Redesigning a nanobody against a RelE/ParE family toxin

The target is a type II toxin-antitoxin system RelE/ParE family toxin from Cytophagales: MDSGTEIIWRDEAKEDFRDALQYLSRSSLRYTEQWVDELNRKLTLLATFPEMGRIVPEKNTSFFREILVGKYRVLYIYLQKTITIVAIRHSASDVDRIQ

The starting binder is a 126-residue nanobody: QVQLQESGGGLVQPGSSLRLSCAASGFTFSEFSMHWVRQAPGKGPEWVSIISANGGTTNYATSVKGRFSISRDNPSKTLYLQMNSLRPEDSAVYYCARPRVPFMTDNYFDPDLYYRGQGTQVTVSS

Predicted complex (target, then binder):
Amino acid sequence: MDSGTEIIWRDEAKEDFRDALQYLSRSSLRYTEQWVDELNRKLTLLATFPEMGRIVPEKNTSFFREILVGKYRVLYIYLQKTITIVAIRHSASDVDRIQ
Amino acid sequence: QVQLQESGGGLVQPGSSLRLSCAASGFTFSEFSMHWVRQAPGKGPEWVSIISANGGTTNYATSVKGRFSISRDNPSKTLYLQMNSLRPEDSAVYYCARPRVPFMTDNYFDPDLYYRGQGTQVTVSS
């Protein structure tokens, strides 16, 4: 389902996703697949409603937004009908260090 | 549970054609880009081709461009690879692959980020 909004991933975000999969899989393969399903569902919503994510207060800028998937923050930028996934961080991690 | 099953491989002579198929189940096939990847003995996996979820956009590795054609039939949840003018260097196990999330459309293969099937062997020799 394509509404004209494109989602792309930065390489760092792909590494974050791989790390999240590895971390979650150590505890539960079933939960990991549920988490991936929820991520997919929310990314589909995001493509339809690109500004649904809240502005990231630590960055103090209108370009960085986030959505929540389980205990993970999925950070993105929305510009020119393109959503760029820039990072995935566990809620307990220090997101202030994202440059 | 995501399941992918490849078929259609075989032993053929150089210059022959083969058509590979991949049956998909356990997910909404039409929501995902699909890929073909191959792996020859003793080598790392090599990305071969991608087709977008609706079938409107395709791309190919330079080594197969002009000889291979990817297609899909979303109602039957089936992915295809038409391989023409086969060469000995095309010999490999061929896998169909689905990214773990939609919209991840790289032209290289990362096994941690994709589901794949068991593969089908293609051998091109005289």

The site is a largely helical face, joined by strand residues I7 and W9. Numbering is sequential along each chain rather than by an antibody scheme. Here, residues from 100 upward are the binder's, and lower ones are the target's unless marked otherwise.

The nanobody uses its third variable loop, CDR3. V101 lies against W9, F17 and L39, P102 against N40, F103 against I7, M104 against W9, and L113 against F17 and R18. R100 rests on F17 and L21, pairs with E33 and makes a backbone hydrogen bond to N40. Salt bridges link D106 to K14 and both D110 and D112 to R18, while Y115 hydrogen-bonds to E33. All structures and outcomes here are predictions, and experiments might disagree.

Carrying D106N/D110Q, the binder is predicted to bind less well than the starting design, our first incumbent. Neutral amides replace the acids that pair with K14 and R18. The mutant has no reliable pose, but since the side chains hardly change in size, lost charge is the likely cause.

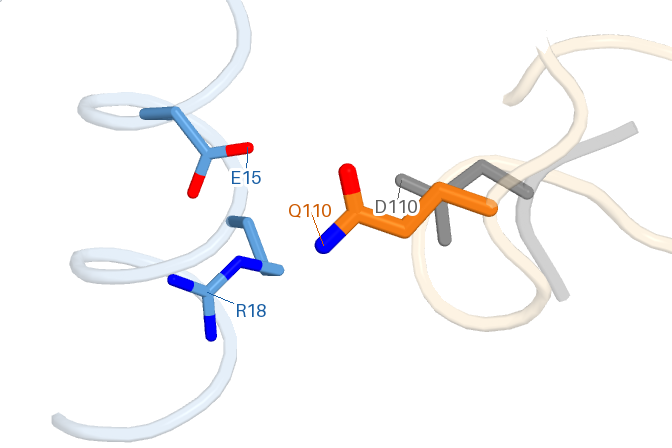
D110Q near target E15 and R18, with the old side chain gray, the new one orange and target residues blue. The close-ups each come from a single predicted structure, whose polar contacts are dashed; the description keeps to bonds found in a majority of the models.

Applied to the incumbent, D110N/D112N disfavors predicted binding. Both partners of R18 lose their charge, and the binder cannot be placed with confidence. The arginine appears to want a carboxylate nearby.

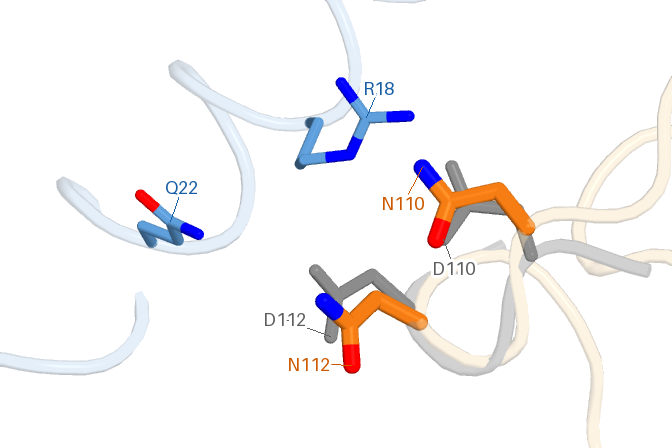
D110N/D112N laid onto the earlier pose, beside target R18 and Q22.

Judged against the incumbent, the R100K/L113Q mutant's modelled hold is looser. Lysine keeps the charge but lacks arginine's broad, flat tip, and glutamine puts a polar group where leucine covers F17. Either could hurt, and no dependable pose helps separate them.

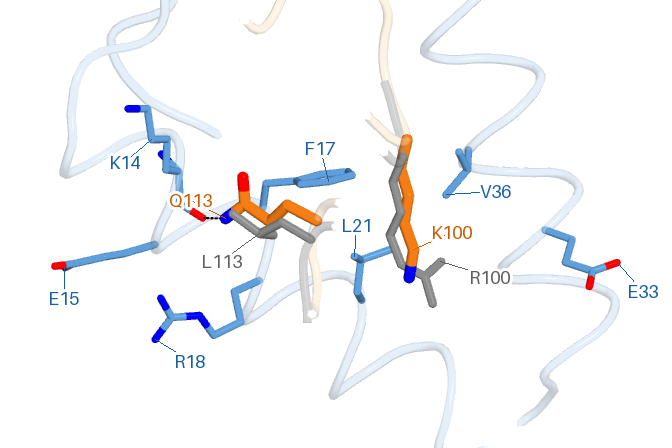
R100K/L113Q among target residues including F17, R18, L21 and E33.

With M104V/D110W/D112L, the binder is expected to grip worse. Valine shortens the side chain that reaches W9, and hydrophobic residues replace both acids at R18. The pose is uncertain, but bulk seems a poor substitute for salt bridges.

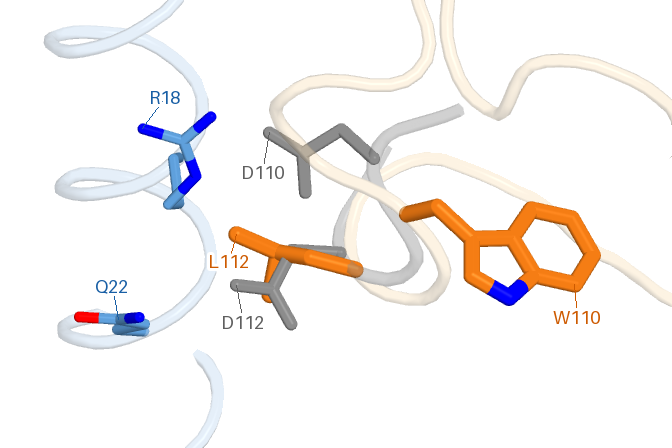
D110W/D112L laid onto the earlier pose, beside target R18 and Q22.

Carrying F103Y/M104I/L113E, the binder is impaired in computed binding. The replacements alter the side chains covering I7, W9 and F17, and again no trustworthy pose emerges. Burying an acid against F17 is one plausible cost.

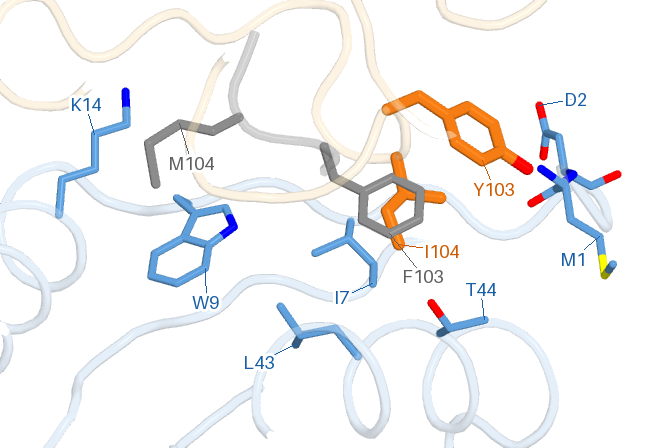
F103Y/M104I laid onto the earlier pose, near target I7, W9, K14 and L43.

Applied to the incumbent, P102L/D106T greatly favors predicted binding. L102 keeps the contact with N40 and adds backbone hydrogen bonds to W9 and N40. Proline lacks an amide hydrogen and restricts the backbone, so leucine may let the loop settle more closely. F103 now reaches L43 and T105 gains a backbone hydrogen bond to K14, while T106 loses the salt bridge and only grazes that lysine. This mutant becomes the incumbent.

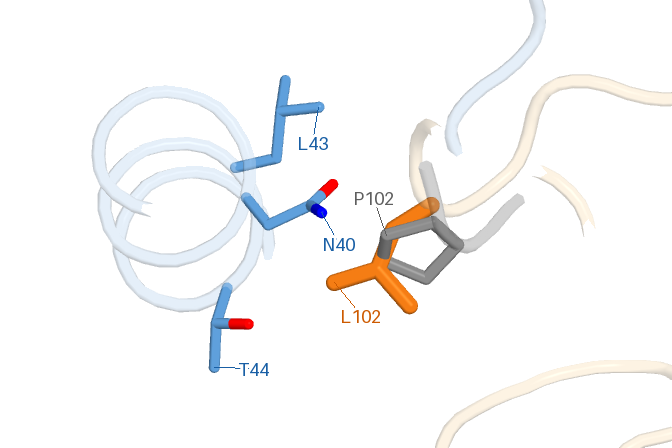
P102L beside target N40, L43 and T44.

Against this new incumbent, the R100S/L102Y/Y115N mutant's predicted hold is far looser. Serine is too short to cover F17 and L21 as arginine does, and tyrosine may crowd the N40 region. Y115 has only a marginal contact with E33 to lose. Without a reliable pose, these explanations are tentative.

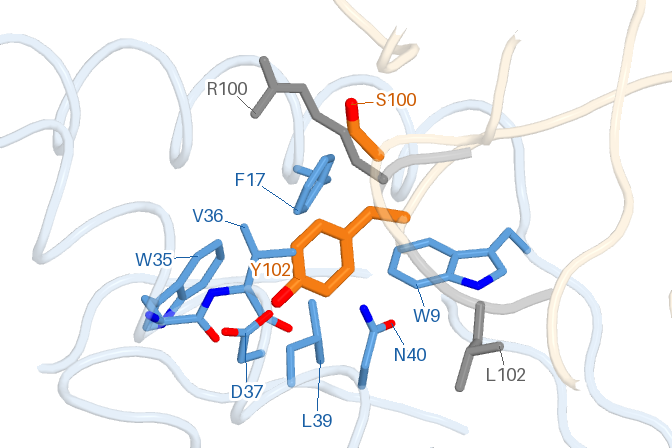
R100S/L102Y laid onto the earlier pose, near target W9, F17, V36 and N40.

With T106D/D112E/Y114F, the binder is predicted to grip better. D106 recovers the K14 salt bridge, though it sits near the like-charged D11 and the T105 hydrogen bond disappears. E112 keeps aspartate's salt bridge to R18 and hydrogen bond to Q22, and position 114 makes no steady contact before or after. The restored charge pair is the likeliest benefit, and all three replacements carry forward.

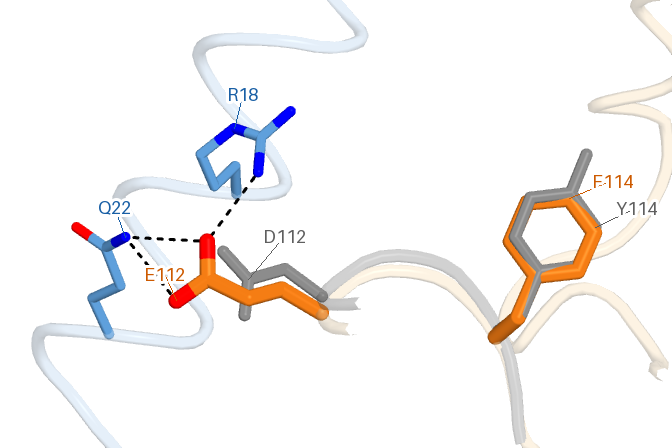
D112E/Y114F with target R18 and Q22.

Carrying R100Y/Y108N, the binder is severely impaired in modelled binding. Y100 keeps the F17 contact and N40 backbone bond and also reaches L21, while neither residue at 108 steadily touches the target. The contacts do not explain this loss.

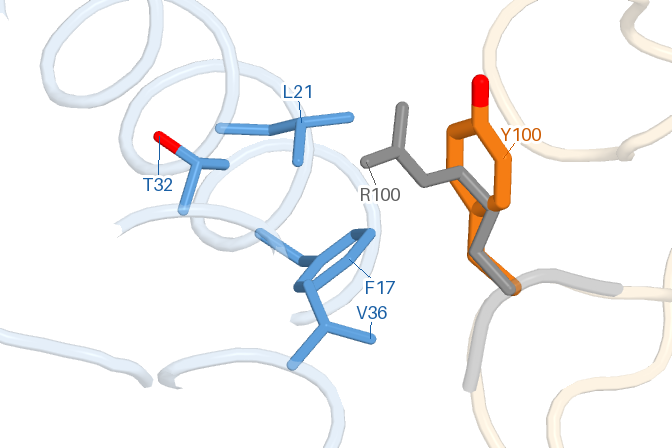
R100Y with target F17, L21, T32 and V36.

Applied to the incumbent, L102P/F103H strongly disfavors predicted binding. Proline loses both backbone hydrogen bonds and only brushes N40. H103 still meets I7 and L43, which points toward position 102, although a more polar ring may also cost something.

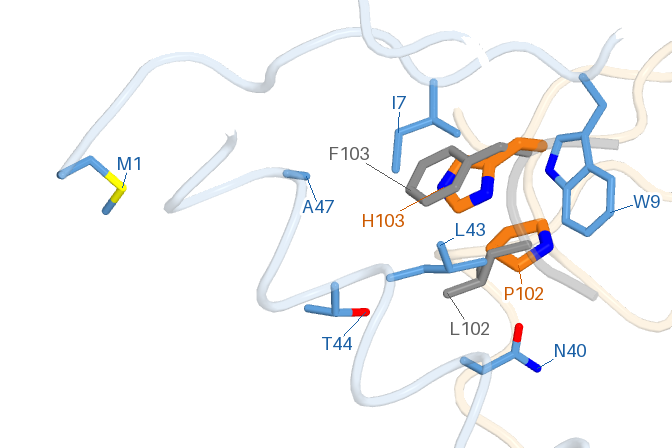
L102P/F103H near target I7, W9, N40 and L43.

Judged against the incumbent, the D106E/E112Q/L113M mutant's computed hold is much looser. E106 scarcely contacts K14 despite keeping its charge, and Q112 retains the bond to Q22 but loses the R18 salt bridge. M113 covers the same residues as leucine, so the two missing charge pairs are the probable cause.

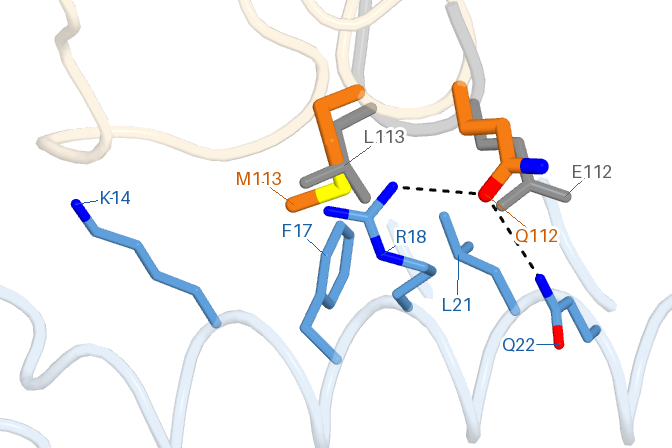
E112Q/L113M near target F17, R18 and Q22.

With T105D/P111D, the binder is expected to grip better. Neither position makes a steady contact before or after, so the effect seems indirect. The binder's F32, in CDR1, now rests on N40, and D106 is no longer close to D11. A shift in the loop or longer-range attraction to K14 and R18 could be responsible. Both replacements join the incumbent.

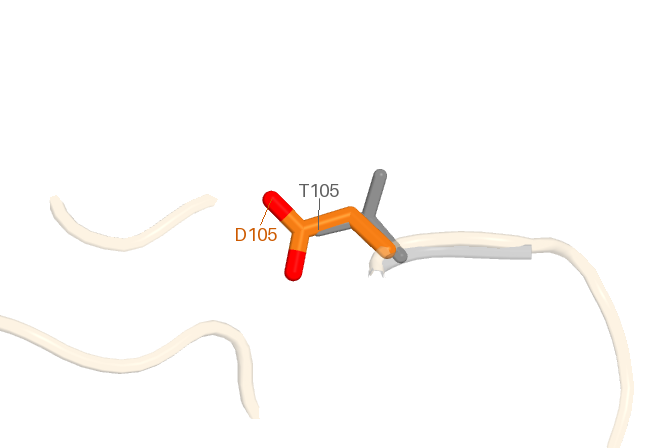
T105D, with no target residue close enough to be drawn.

Carrying F32T/L102W, the binder is heavily impaired in predicted binding. Its new threonine loses touch with N40, and W102 keeps only the backbone bond to N40, giving up the packing there and the bond to W9. Y108 gains a contact with K14, which apparently cannot compensate. Tryptophan may be too large for this spot.

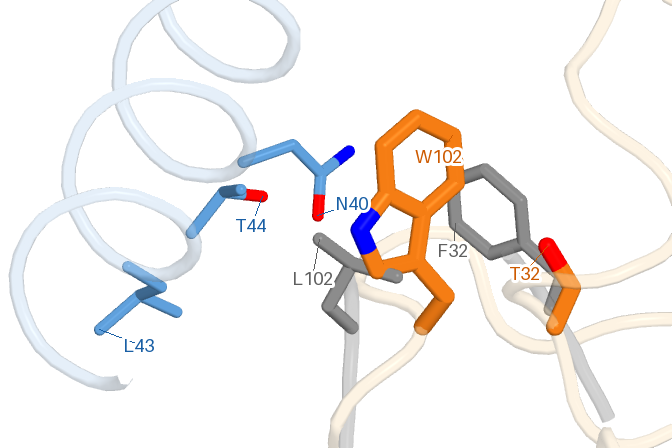
Binder replacements F32T/L102W with target N40, L43 and T44.

Applied to the incumbent, L102P/Y108D sharply disfavors modelled binding. P102 keeps a backbone bond to W9 and, like V101, now meets L43, but it loses N40. F103 trades I7 and L43 for W9, which M104 leaves. D108 loses tyrosine's faint contact with K14, and D105 approaches the like-charged D11. The whole hydrophobic stretch appears to be reseated less favorably.

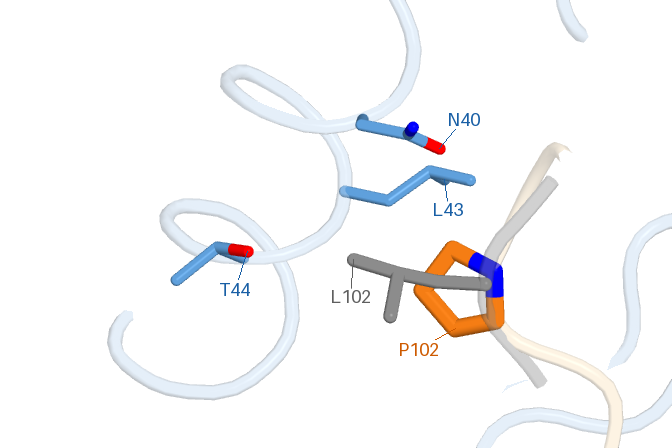
L102P beside target N40, L43 and T44.

Judged against the present incumbent, a repeat of L102P/F103H gives a far looser predicted hold. Both backbone bonds at 102 vanish again, H103 keeps I7 but not L43, and the binder's F32 leaves N40. The added acids at 105 and 111 do not rescue this pair.

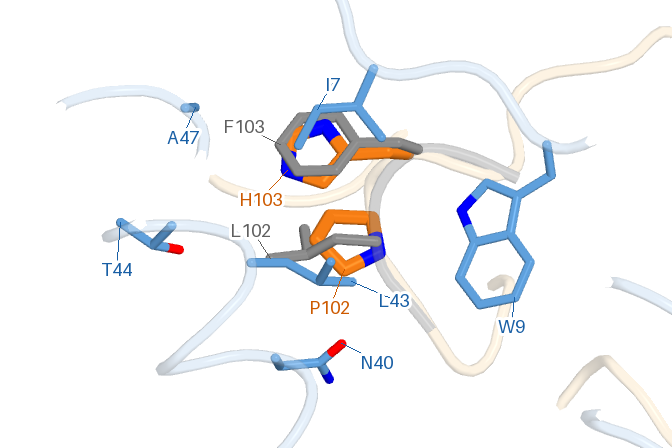
L102P/F103H with target I7, W9, N40, L43, T44 and A47.

With F103Y/E112Y, the binder is computed to grip worse. Y103 retains I7 and L43, and Y112 still lies against R18 and Q22, but without the salt bridge or hydrogen bond. Those lost polar interactions are the most visible explanation, though the extra hydroxyl at 103 may contribute.

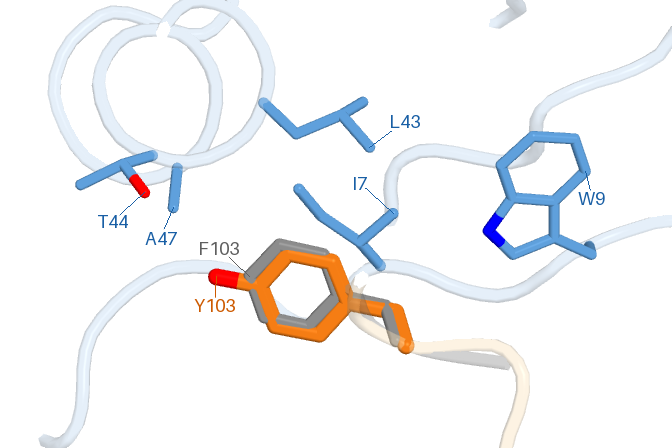
F103Y near target I7, W9 and L43.

Carrying L102D/F103L, the binder is greatly impaired in predicted binding. D102 loses both backbone bonds and only skims W9 and N40, while L103 leaves I7 and L43 for W9. The K14 salt bridge passes from D106 to D105. A charge beside hydrophobic surface and the loss of the aromatic ring could each unsettle the loop.

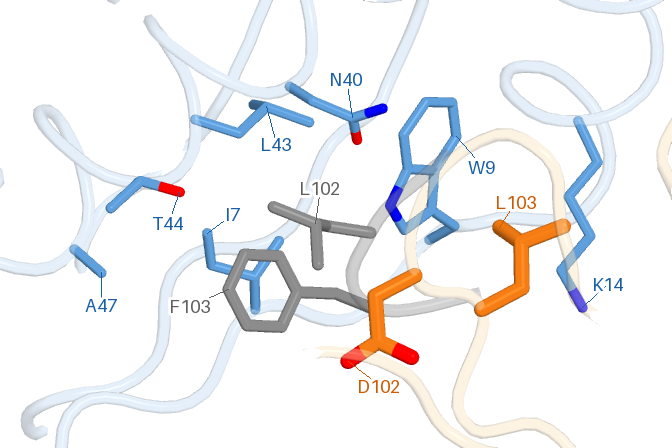
L102D/F103L near target I7, W9, K14, N40 and L43.

Applied to the incumbent, M104Q/L113T disfavors predicted binding. Q104 keeps W9 but loses methionine's contact with K14, and T113 still meets F17 and R18. Y108 gains a hydrogen bond to R18 while the binder's F32 leaves N40. The more polar side chains probably cover the aromatic surface less well.

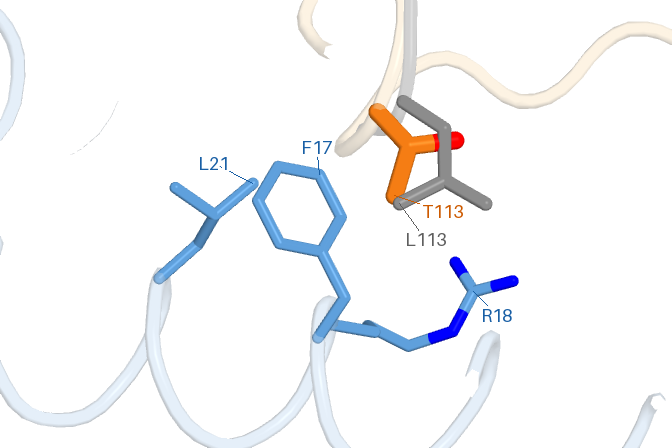
L113T with target F17, R18 and L21.

The best design carries P102L/T105D/P111D/D112E/Y114F, has a confidently modelled interface and is predicted to bind far better than the start: QVQLQESGGGLVQPGSSLRLSCAASGFTFSEFSMHWVRQAPGKGPEWVSIISANGGTTNYATSVKGRFSISRDNPSKTLYLQMNSLRPEDSAVYYCARPRVLFMDDNYFDDELFYRGQGTQVTVSS

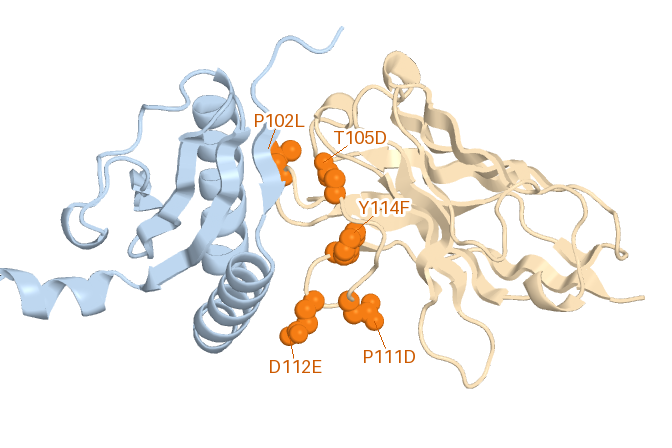
The final complex, with the target pale blue, the binder pale orange and side chains that differ from the start as orange spheres.

The predictions favor a CDR3 with a hydrophobic center and acidic flanks, although every mutant combines replacements, so individual preferences are inferences. The center wants V101 on W9, F17 and L39, phenylalanine at 103 on I7 and L43, and nonpolar side chains at 104 and 113 over W9 and F17. Leucine is favored at 102, with backbone bonds to W9 and N40, and the binder's F32 adds packing on N40. At the edges, the predictions favor arginine at 100 and tyrosine at 115 toward E33, aspartate at 106 for K14, and acids at 110 and 112 for R18. Further acids at 105 and 111 may help indirectly.

The predictions argue against proline, an acid or a large aromatic at 102, against polar replacements on the hydrophobic patch, and against neutralizing the partners of R18.